# Designing a nanobody against an iron-molybdenum cofactor biosynthesis domain

How does a binder cover a surface where oily side chains, exposed backbone and charges of both signs lie side by side? That is the problem posed by a loop-rich site on a dinitrogenase iron-molybdenum cofactor biosynthesis domain-containing protein from Desulfovibrionales.

Target sequence: MERRVLITVAKDEIAPRFDLTTEALLLTISDGGEIVLRKSFLLAYASGDELCDLALSRDIGTIVCGGIEDEYYHYLRWKRIDVIDSVMGPVERVVSRLTEGALKAGDILYDRAMETT

Starting nanobody: EVQLVESGGGLVQAGGSLRLFCAASGFTFSGYWDSWLRQAPGKRREWVALIPDDGRTNYADSVKDRFTISRDNAKNTVSLQMNSLKPEDTAIYFCARLAFSVPGGSISQKFYWGQGTQVTVSS

Modelled complex:
Amino acid sequence: MERRVLITVAKDEIAPRFDLTTEALLLTISDGGEIVLRKSFLLAYASGDELCDLALSRDIGTIVCGGIEDEYYHYLRWKRIDVIDSVMGPVERVVSRLTEGALKAGDILYDRAMETT
Amino acid sequence: EVQLVESGGGLVQAGGSLRLFCAASGFTFSGYWDSWLRQAPGKRREWVALIPDDGRTNYADSVKDRFTISRDNAKNTVSLQMNSLKPEDTAIYFCARLAFSVPGGSISQKFYWGQGTQVTVSS
């Protein structure tokens, strides 16, 4: 059974907030973990409501995101959409974990130094 | 300049408590996600506790009910209260921060690491 996943992104990384997101990545993943569709969507403005509507209209089964308000979280769960929230890291690292079935809420996937001290 | 500086690490007996602190300075972003991660010898780095800008605080299962993350925005500090410590908690603990702004409606973000502080739990 194929899985449809929507990922909230900011450039090359997971967006820090669901409701501040203007870019979403749609993946269709086969039972074998192969990505059979990868498509970007741009919103005219950041809107948690529009992201929820997009997820419903595209029959999304799972959302991957950063921070998400309880209102949106519970709404999506009520609609039987799984939410893997509080994820941070490069999109490609997150996609890799996701296709392996190993991505969990709260995962921080920064692998290299990205800060100055 | 931007800095994260951890303190409060040390040697403690099993069953004891320790409080880690992370001082954040020089940040001029609109929002912050703060976290504690740890790395034990020979193991990969794992997240321990997370406090988002807006949303739900999360803990790794291995520390749930024993550790508490908190943030004091007035003092620009993040802390980790660690109770009922076990030898398995021995690790270098890192403070980390995802800082973001939304200039002109687009998200701009950067992830920062501290230097780490050693916690050693003896039997």

All structures and changes in binding described here are computed, and none is measured. Each trial makes swaps in the parent, the best design so far, and is compared with it. Numbering runs sequentially along each chain, without an antibody scheme. Target residues are marked as such, and the rest belong to the nanobody's framework or its binding loops, CDR1 to CDR3.

1. What happens with R56K in CDR2 and Q109E in CDR3? Prediction: affinity is much lower. In the parent, Arg56 pairs with target Asp85 and rests on target Tyr73, while Gln109 hydrogen-bonds to the target's Glu13 and Ile14 backbone. The variant cannot be placed reliably. Glutamate may repel target Glu13 and lysine may replace arginine poorly, but their effects cannot be separated.

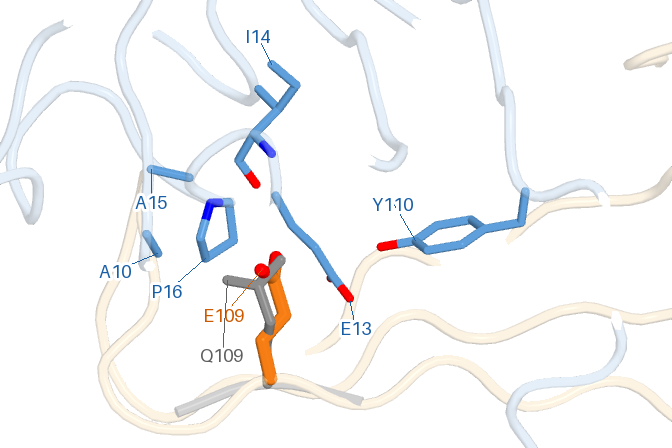
Q109E laid onto the parent's pose, with the old side chain gray, the new one orange, and target residues including Glu13 and Ile14 blue. In every panel, a dashed line is a polar contact in that particular model; a bond that most other predictions lack is treated as absent in the text.

2. What about Y32H and W33Q in CDR1, with L50Y in CDR2? Prediction: the effect is positive, and this becomes the parent. Gln33 keeps tryptophan's hydrogen bond to the target's Pro16 backbone but gives up its packing on target Gly66, Gly67, Ser86 and Met88. Where leucine only grazes the surface, Tyr50 covers much of that patch and bonds to the target's Gly67 backbone, so the positions seem to trade jobs. Neither residue at 32 makes lasting contact.

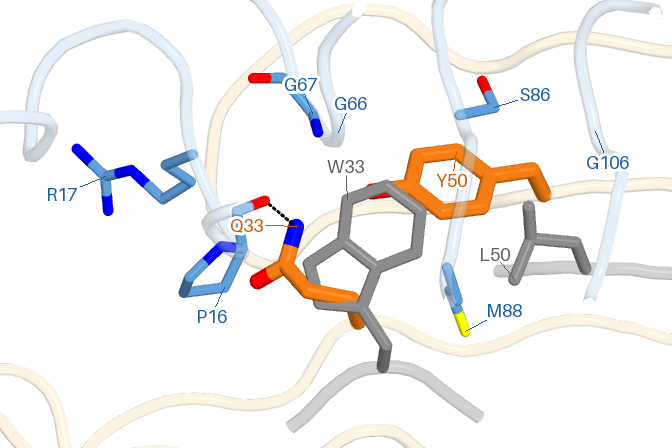
W33Q and L50Y beside target Pro16, Gly67, Ser86 and Met88.

3. How do Q33Y and the CDR3 swap I107V fare? Prediction: the pair is very harmful. Tyr33 gains a hydrogen bond to target Arg17 but loses the one to the target's Pro16 backbone. Valine keeps isoleucine's contacts with target Ala10 and Pro16 but falls short of target Leu20. Either loss could matter.

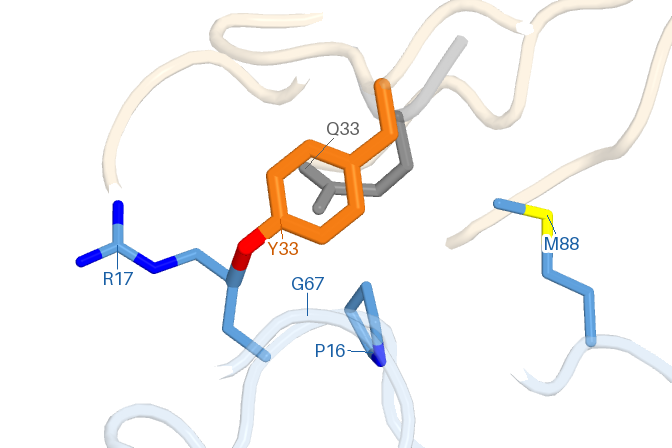
Q33Y with target Pro16, Arg17 and Gly67.

4. What if Y50L and I107V come with D54N in CDR2? Prediction: affinity is about unchanged, and the parent stays. Leu50 loses target Gly67, and Val107 loses target Leu20. Asn54 touches target Arg17 and Glu69, without aspartate's attraction to the first or repulsion from the second. Gains and losses may cancel.

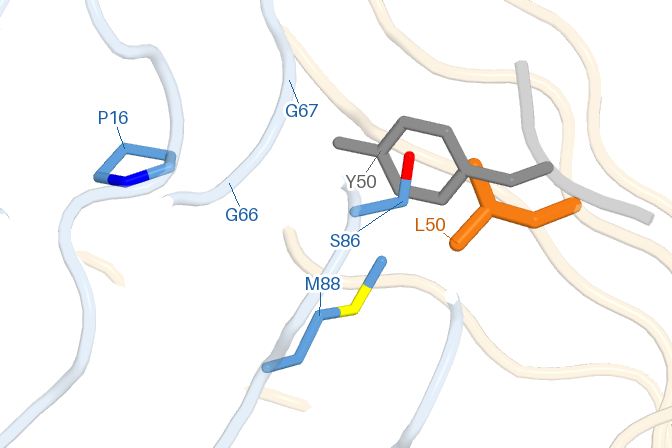
Y50L near target Gly67, Ser86 and Met88.

5. What follows from S35G in CDR1 and D53T in CDR2? Prediction: the effect is strongly negative. Ser35 only brushes target Met88 and Ile108, whereas Asp53 forms a salt bridge with target Arg17. Neither replacement holds a contact. The lost bridge is a likely cause, though glycine could also loosen the nanobody.

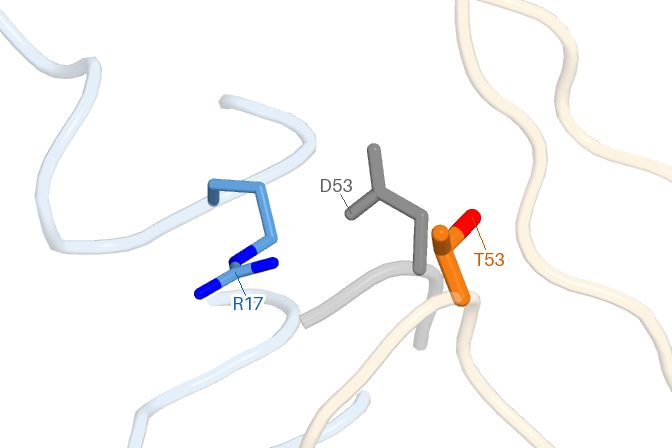
D53T beside target Arg17.

6. What does D54S do alone? Prediction: affinity is higher, giving a new parent. Asp54 bridges to target Arg17 but sits near the like charge of target Glu69. Serine hydrogen-bonds to that glutamate instead. With Asp53 already serving the arginine, relief from repulsion apparently outweighs the lost bridge.

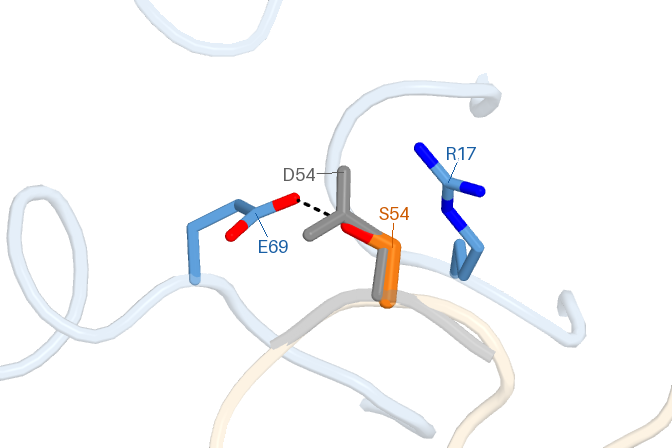
D54S with target Arg17 and Glu69.

7. And Y50L by itself? Prediction: the swap is harmful. Leucine still lies against target Ser86 and Met88, but loses both the packing and the backbone hydrogen bond at target Gly67. Tyrosine's reach and hydroxyl appear useful, which suggests that another swap offsets their loss in trial 4.

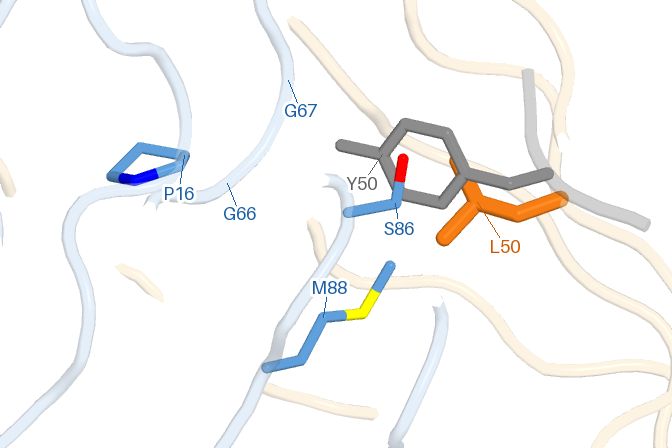
Y50L alongside target Gly67, Ser86 and Met88.

8. How does Q33W combine with Y50L? Prediction: affinity is lower. Trp33 keeps the bond to target Pro16 and spreads back over the neighbouring patch, while Leu50 is left touching target Gly106. The patch is covered, but without the bond to the target's Gly67 backbone, so coverage alone seems to be worth less.

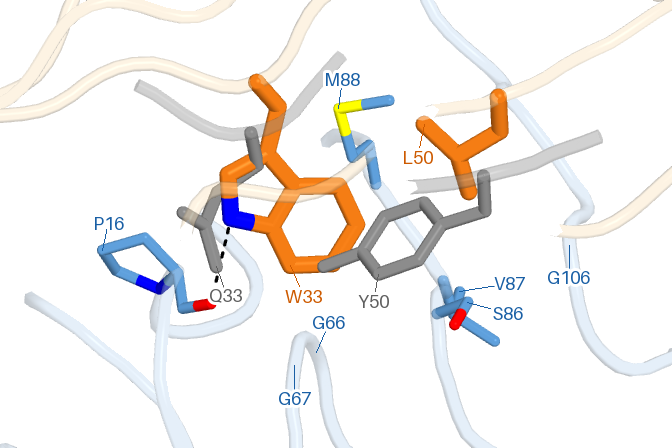
Q33W and Y50L among target Pro16, Gly67, Met88 and Gly106.

9. What comes of H32N, Q33W and S54D? Prediction: together they are very harmful. Position 32 stays out of contact. Trp33 lacks the bond to target Pro16, and Tyr50 loses target Gly67, as though the large rings compete for one patch. Asp54 also forfeits serine's bond to target Glu69.

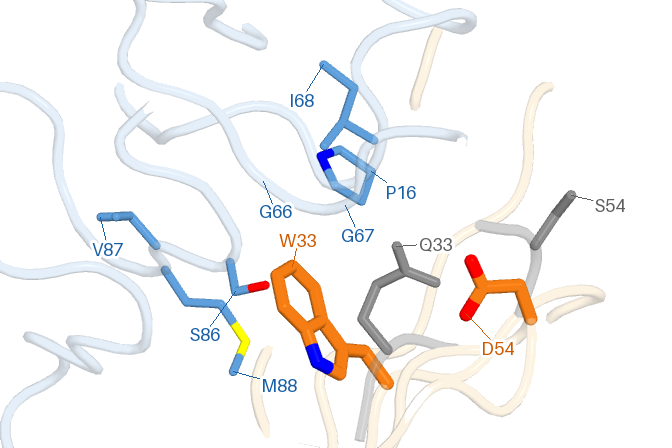
Q33W and S54D with target Pro16, Gly67, Ile68 and Met88.

10. Where do R56G and the CDR3 swap F100M lead? Prediction: affinity is far lower. The parent's Arg56 bridges to target Asp70 and Asp85 and lies against target Ile68 and Tyr73, while Phe100 covers target Pro16 and Leu20. No dependable pose emerges for the variant. Glycine cannot supply those bridges, but methionine's share of the damage is unknown.

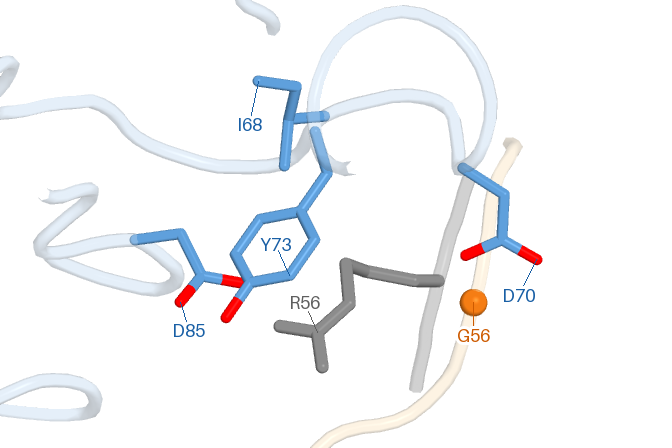
R56G laid onto the parent's pose, with target Ile68, Asp70, Tyr73 and Asp85.

11. What does R56H change? Prediction: the effect is negative. Histidine still touches target Tyr73, but hydrogen bonds replace the salt bridges to target Asp70 and Asp85, and contact with target Ile68 disappears. This acidic corner seems to prefer a long, positively charged side chain.

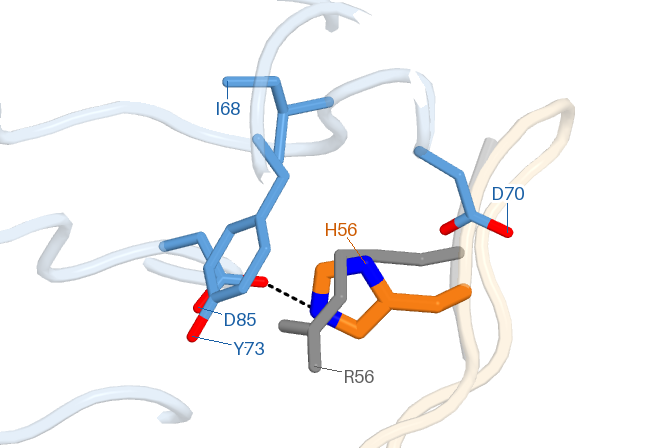
R56H facing target Asp70, Tyr73 and Asp85.

12. How does F100L fare? Prediction: affinity is much lower. Leucine keeps target Pro16 but loses target Leu20. Ile107 also slips off that target leucine, and Gln33 loses its backbone bond to the proline. The phenyl ring may therefore support a whole cluster of contacts.

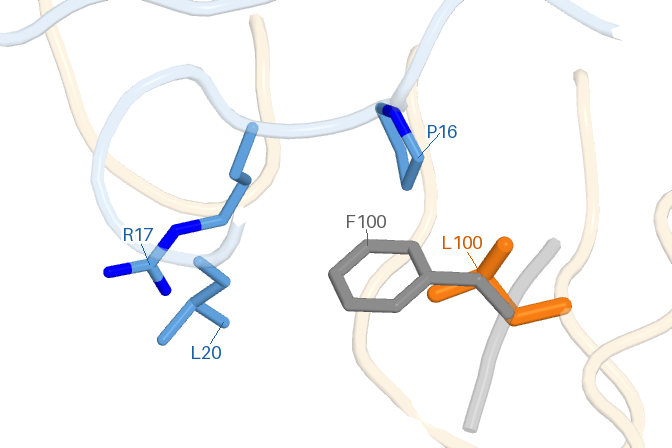
F100L near target Pro16, Arg17 and Leu20.

13. What if Q33W, Y50L and S54D come together? Prediction: the effect is strongly negative. Trp33 packs broadly again, but the bonds from position 50 to target Gly67 and from 54 to target Glu69 are gone. Only S54D separates this from the milder decline in trial 8, which again argues against an acid there.

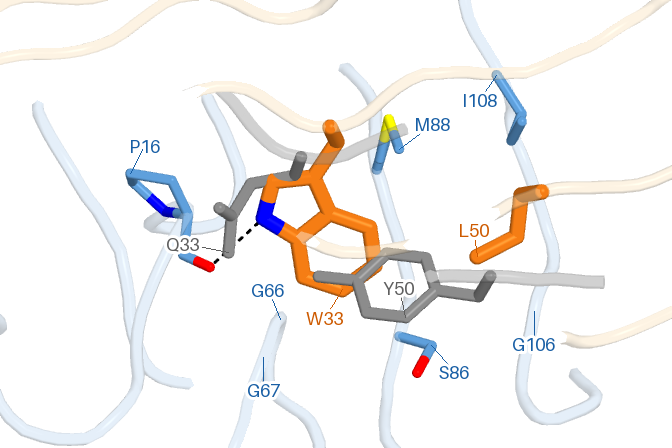
Q33W and Y50L beside target Pro16, Gly67, Ser86 and Gly106.

14. What about L98I and I107F, both in CDR3? Prediction: the combination is very harmful. Ile98 keeps target Met88 and Tyr110 but loses target Pro16. Phe107, though larger than isoleucine, misses target Leu20, and Phe100 loses it too. Shape seems to count for more than oily bulk.

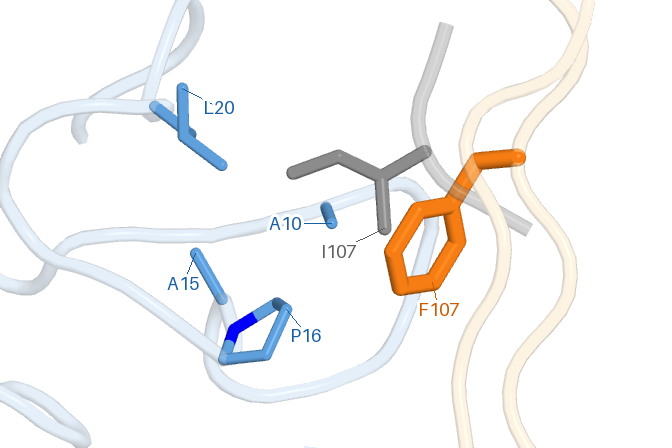
I107F with target Ala10, Pro16 and Leu20.

15. What do P103V and F111V, also in CDR3, bring? Prediction: the pair is helpful, and it is carried forward. Position 103 has no stable contact either way. Val111 keeps target Tyr110 but releases target Met88 and Ile108. Meanwhile the framework engages: Arg45 bonds to the target's Ile108 backbone, Trp113 meets target Asp111, and the Gln115 backbone bonds to target Arg112. A smaller residue at 111 may let the framework approach, though neither swap is tested alone.

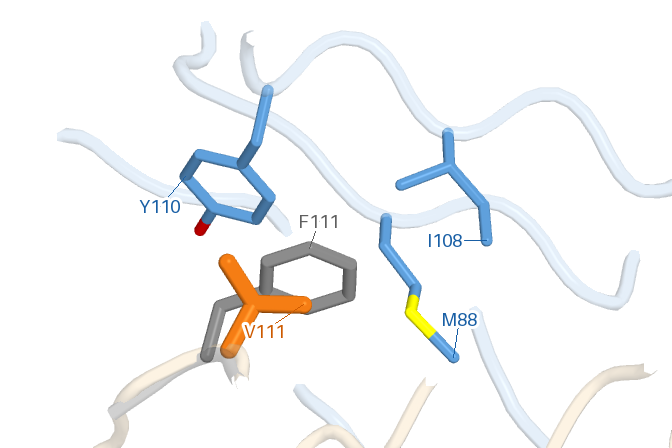
F111V among target Met88, Ile108 and Tyr110.

16. What does L98I do on its own? Prediction: affinity is lower. The parent's leucine spans target Pro16 and Met88, whereas isoleucine touches target Met88 and Tyr110. Branching nearer the backbone probably steers the side chain away from the proline.

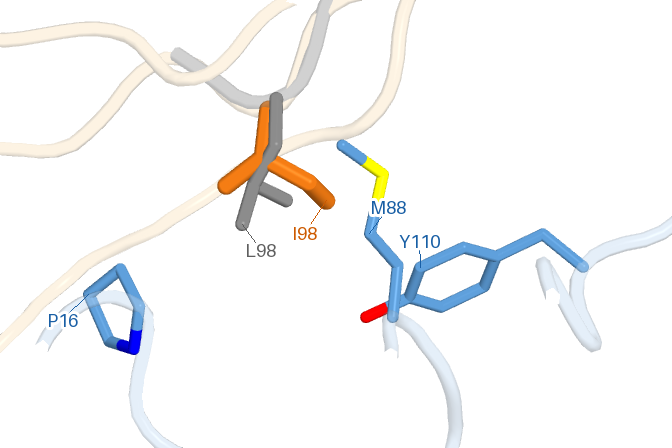
L98I beside target Pro16, Met88 and Tyr110.

17. And L98H? Prediction: the effect is strongly negative. Histidine touches target Pro16 and Met88 just as leucine does, so those contacts do not explain the result. A polar ring may be costly in this oily spot, and framework bonds to the backbone of target Ile108 and Asp111 also vanish.

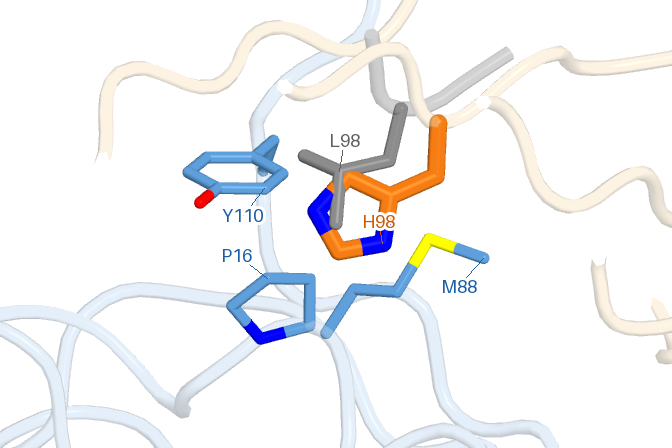
L98H with target Pro16, Met88 and Tyr110.

18. How do N58S in CDR2 and I107V turn out? Prediction: they are harmful. Ser58 hydrogen-bonds to target Ser86 where asparagine bonds to target Asp85, and valine again fails to reach target Leu20. Either shortening could be responsible.

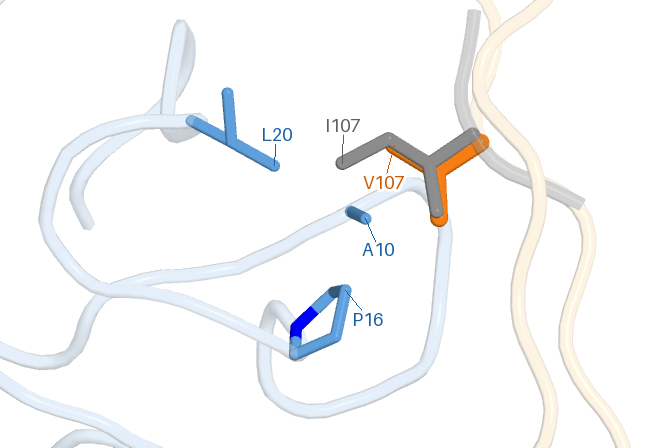
I107V near target Ala10, Pro16 and Leu20.

19. What happens with D53Y and I107M? Prediction: affinity is far lower. Tyr53 merely skims target Arg17, with no salt bridge. Met107 keeps target Ala10 and Pro16, but both it and Phe100 miss target Leu20. Lost charge pairing and lost packing may both contribute.

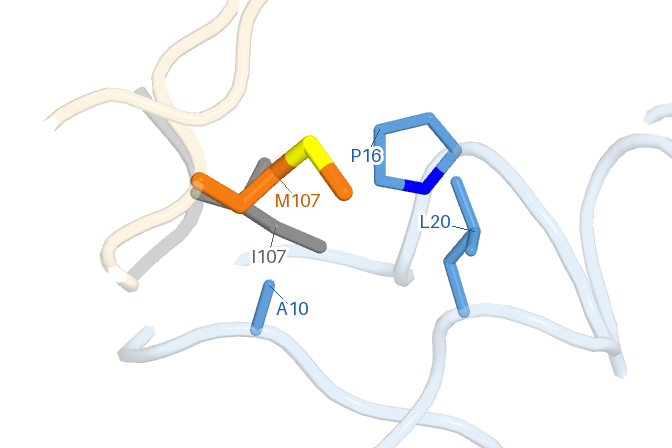
I107M alongside target Ala10, Pro16 and Leu20.

The best design overall comes from trial 15. It carries Y32H, W33Q, L50Y, D54S, P103V and F111V, has a confidently modelled interface, and is predicted to bind far better than the start.

Final sequence: EVQLVESGGGLVQAGGSLRLFCAASGFTFSGHQDSWLRQAPGKRREWVAYIPDSGRTNYADSVKDRFTISRDNAKNTVSLQMNSLKPEDTAIYFCARLAFSVVGGSISQKVYWGQGTQVTVSS

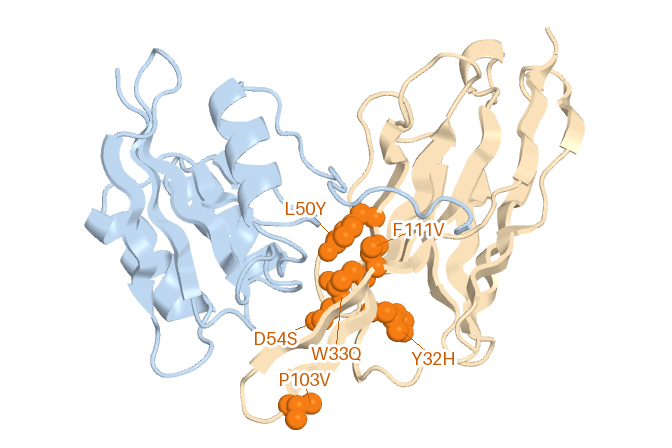
The final complex, with the target pale blue, the nanobody pale orange and side chains that differ from the start as orange spheres.

So what does this target want? Over its Ala10, Pro16, Leu20 and Met88, the predictions favor closely fitted hydrophobic side chains: leucine at 98, phenylalanine at 100 and probably isoleucine at 107, which is never swapped alone. For its exposed backbone they favor hydrogen-bonding partners, namely Gln33, Tyr50 and, less certainly, Gln109. Its Arg17 suits an acid at 53, its Asp70 and Asp85 suit arginine at 56, and its Glu69 suits a small neutral neighbour at 54. Valine at 111, together with Val103, goes with added framework contact.

The predictions argue against an acid at 54, removing the charges at 53 or 56, large rings at both 33 and 50, isoleucine or histidine at 98, and swaps that give up contact with target Leu20.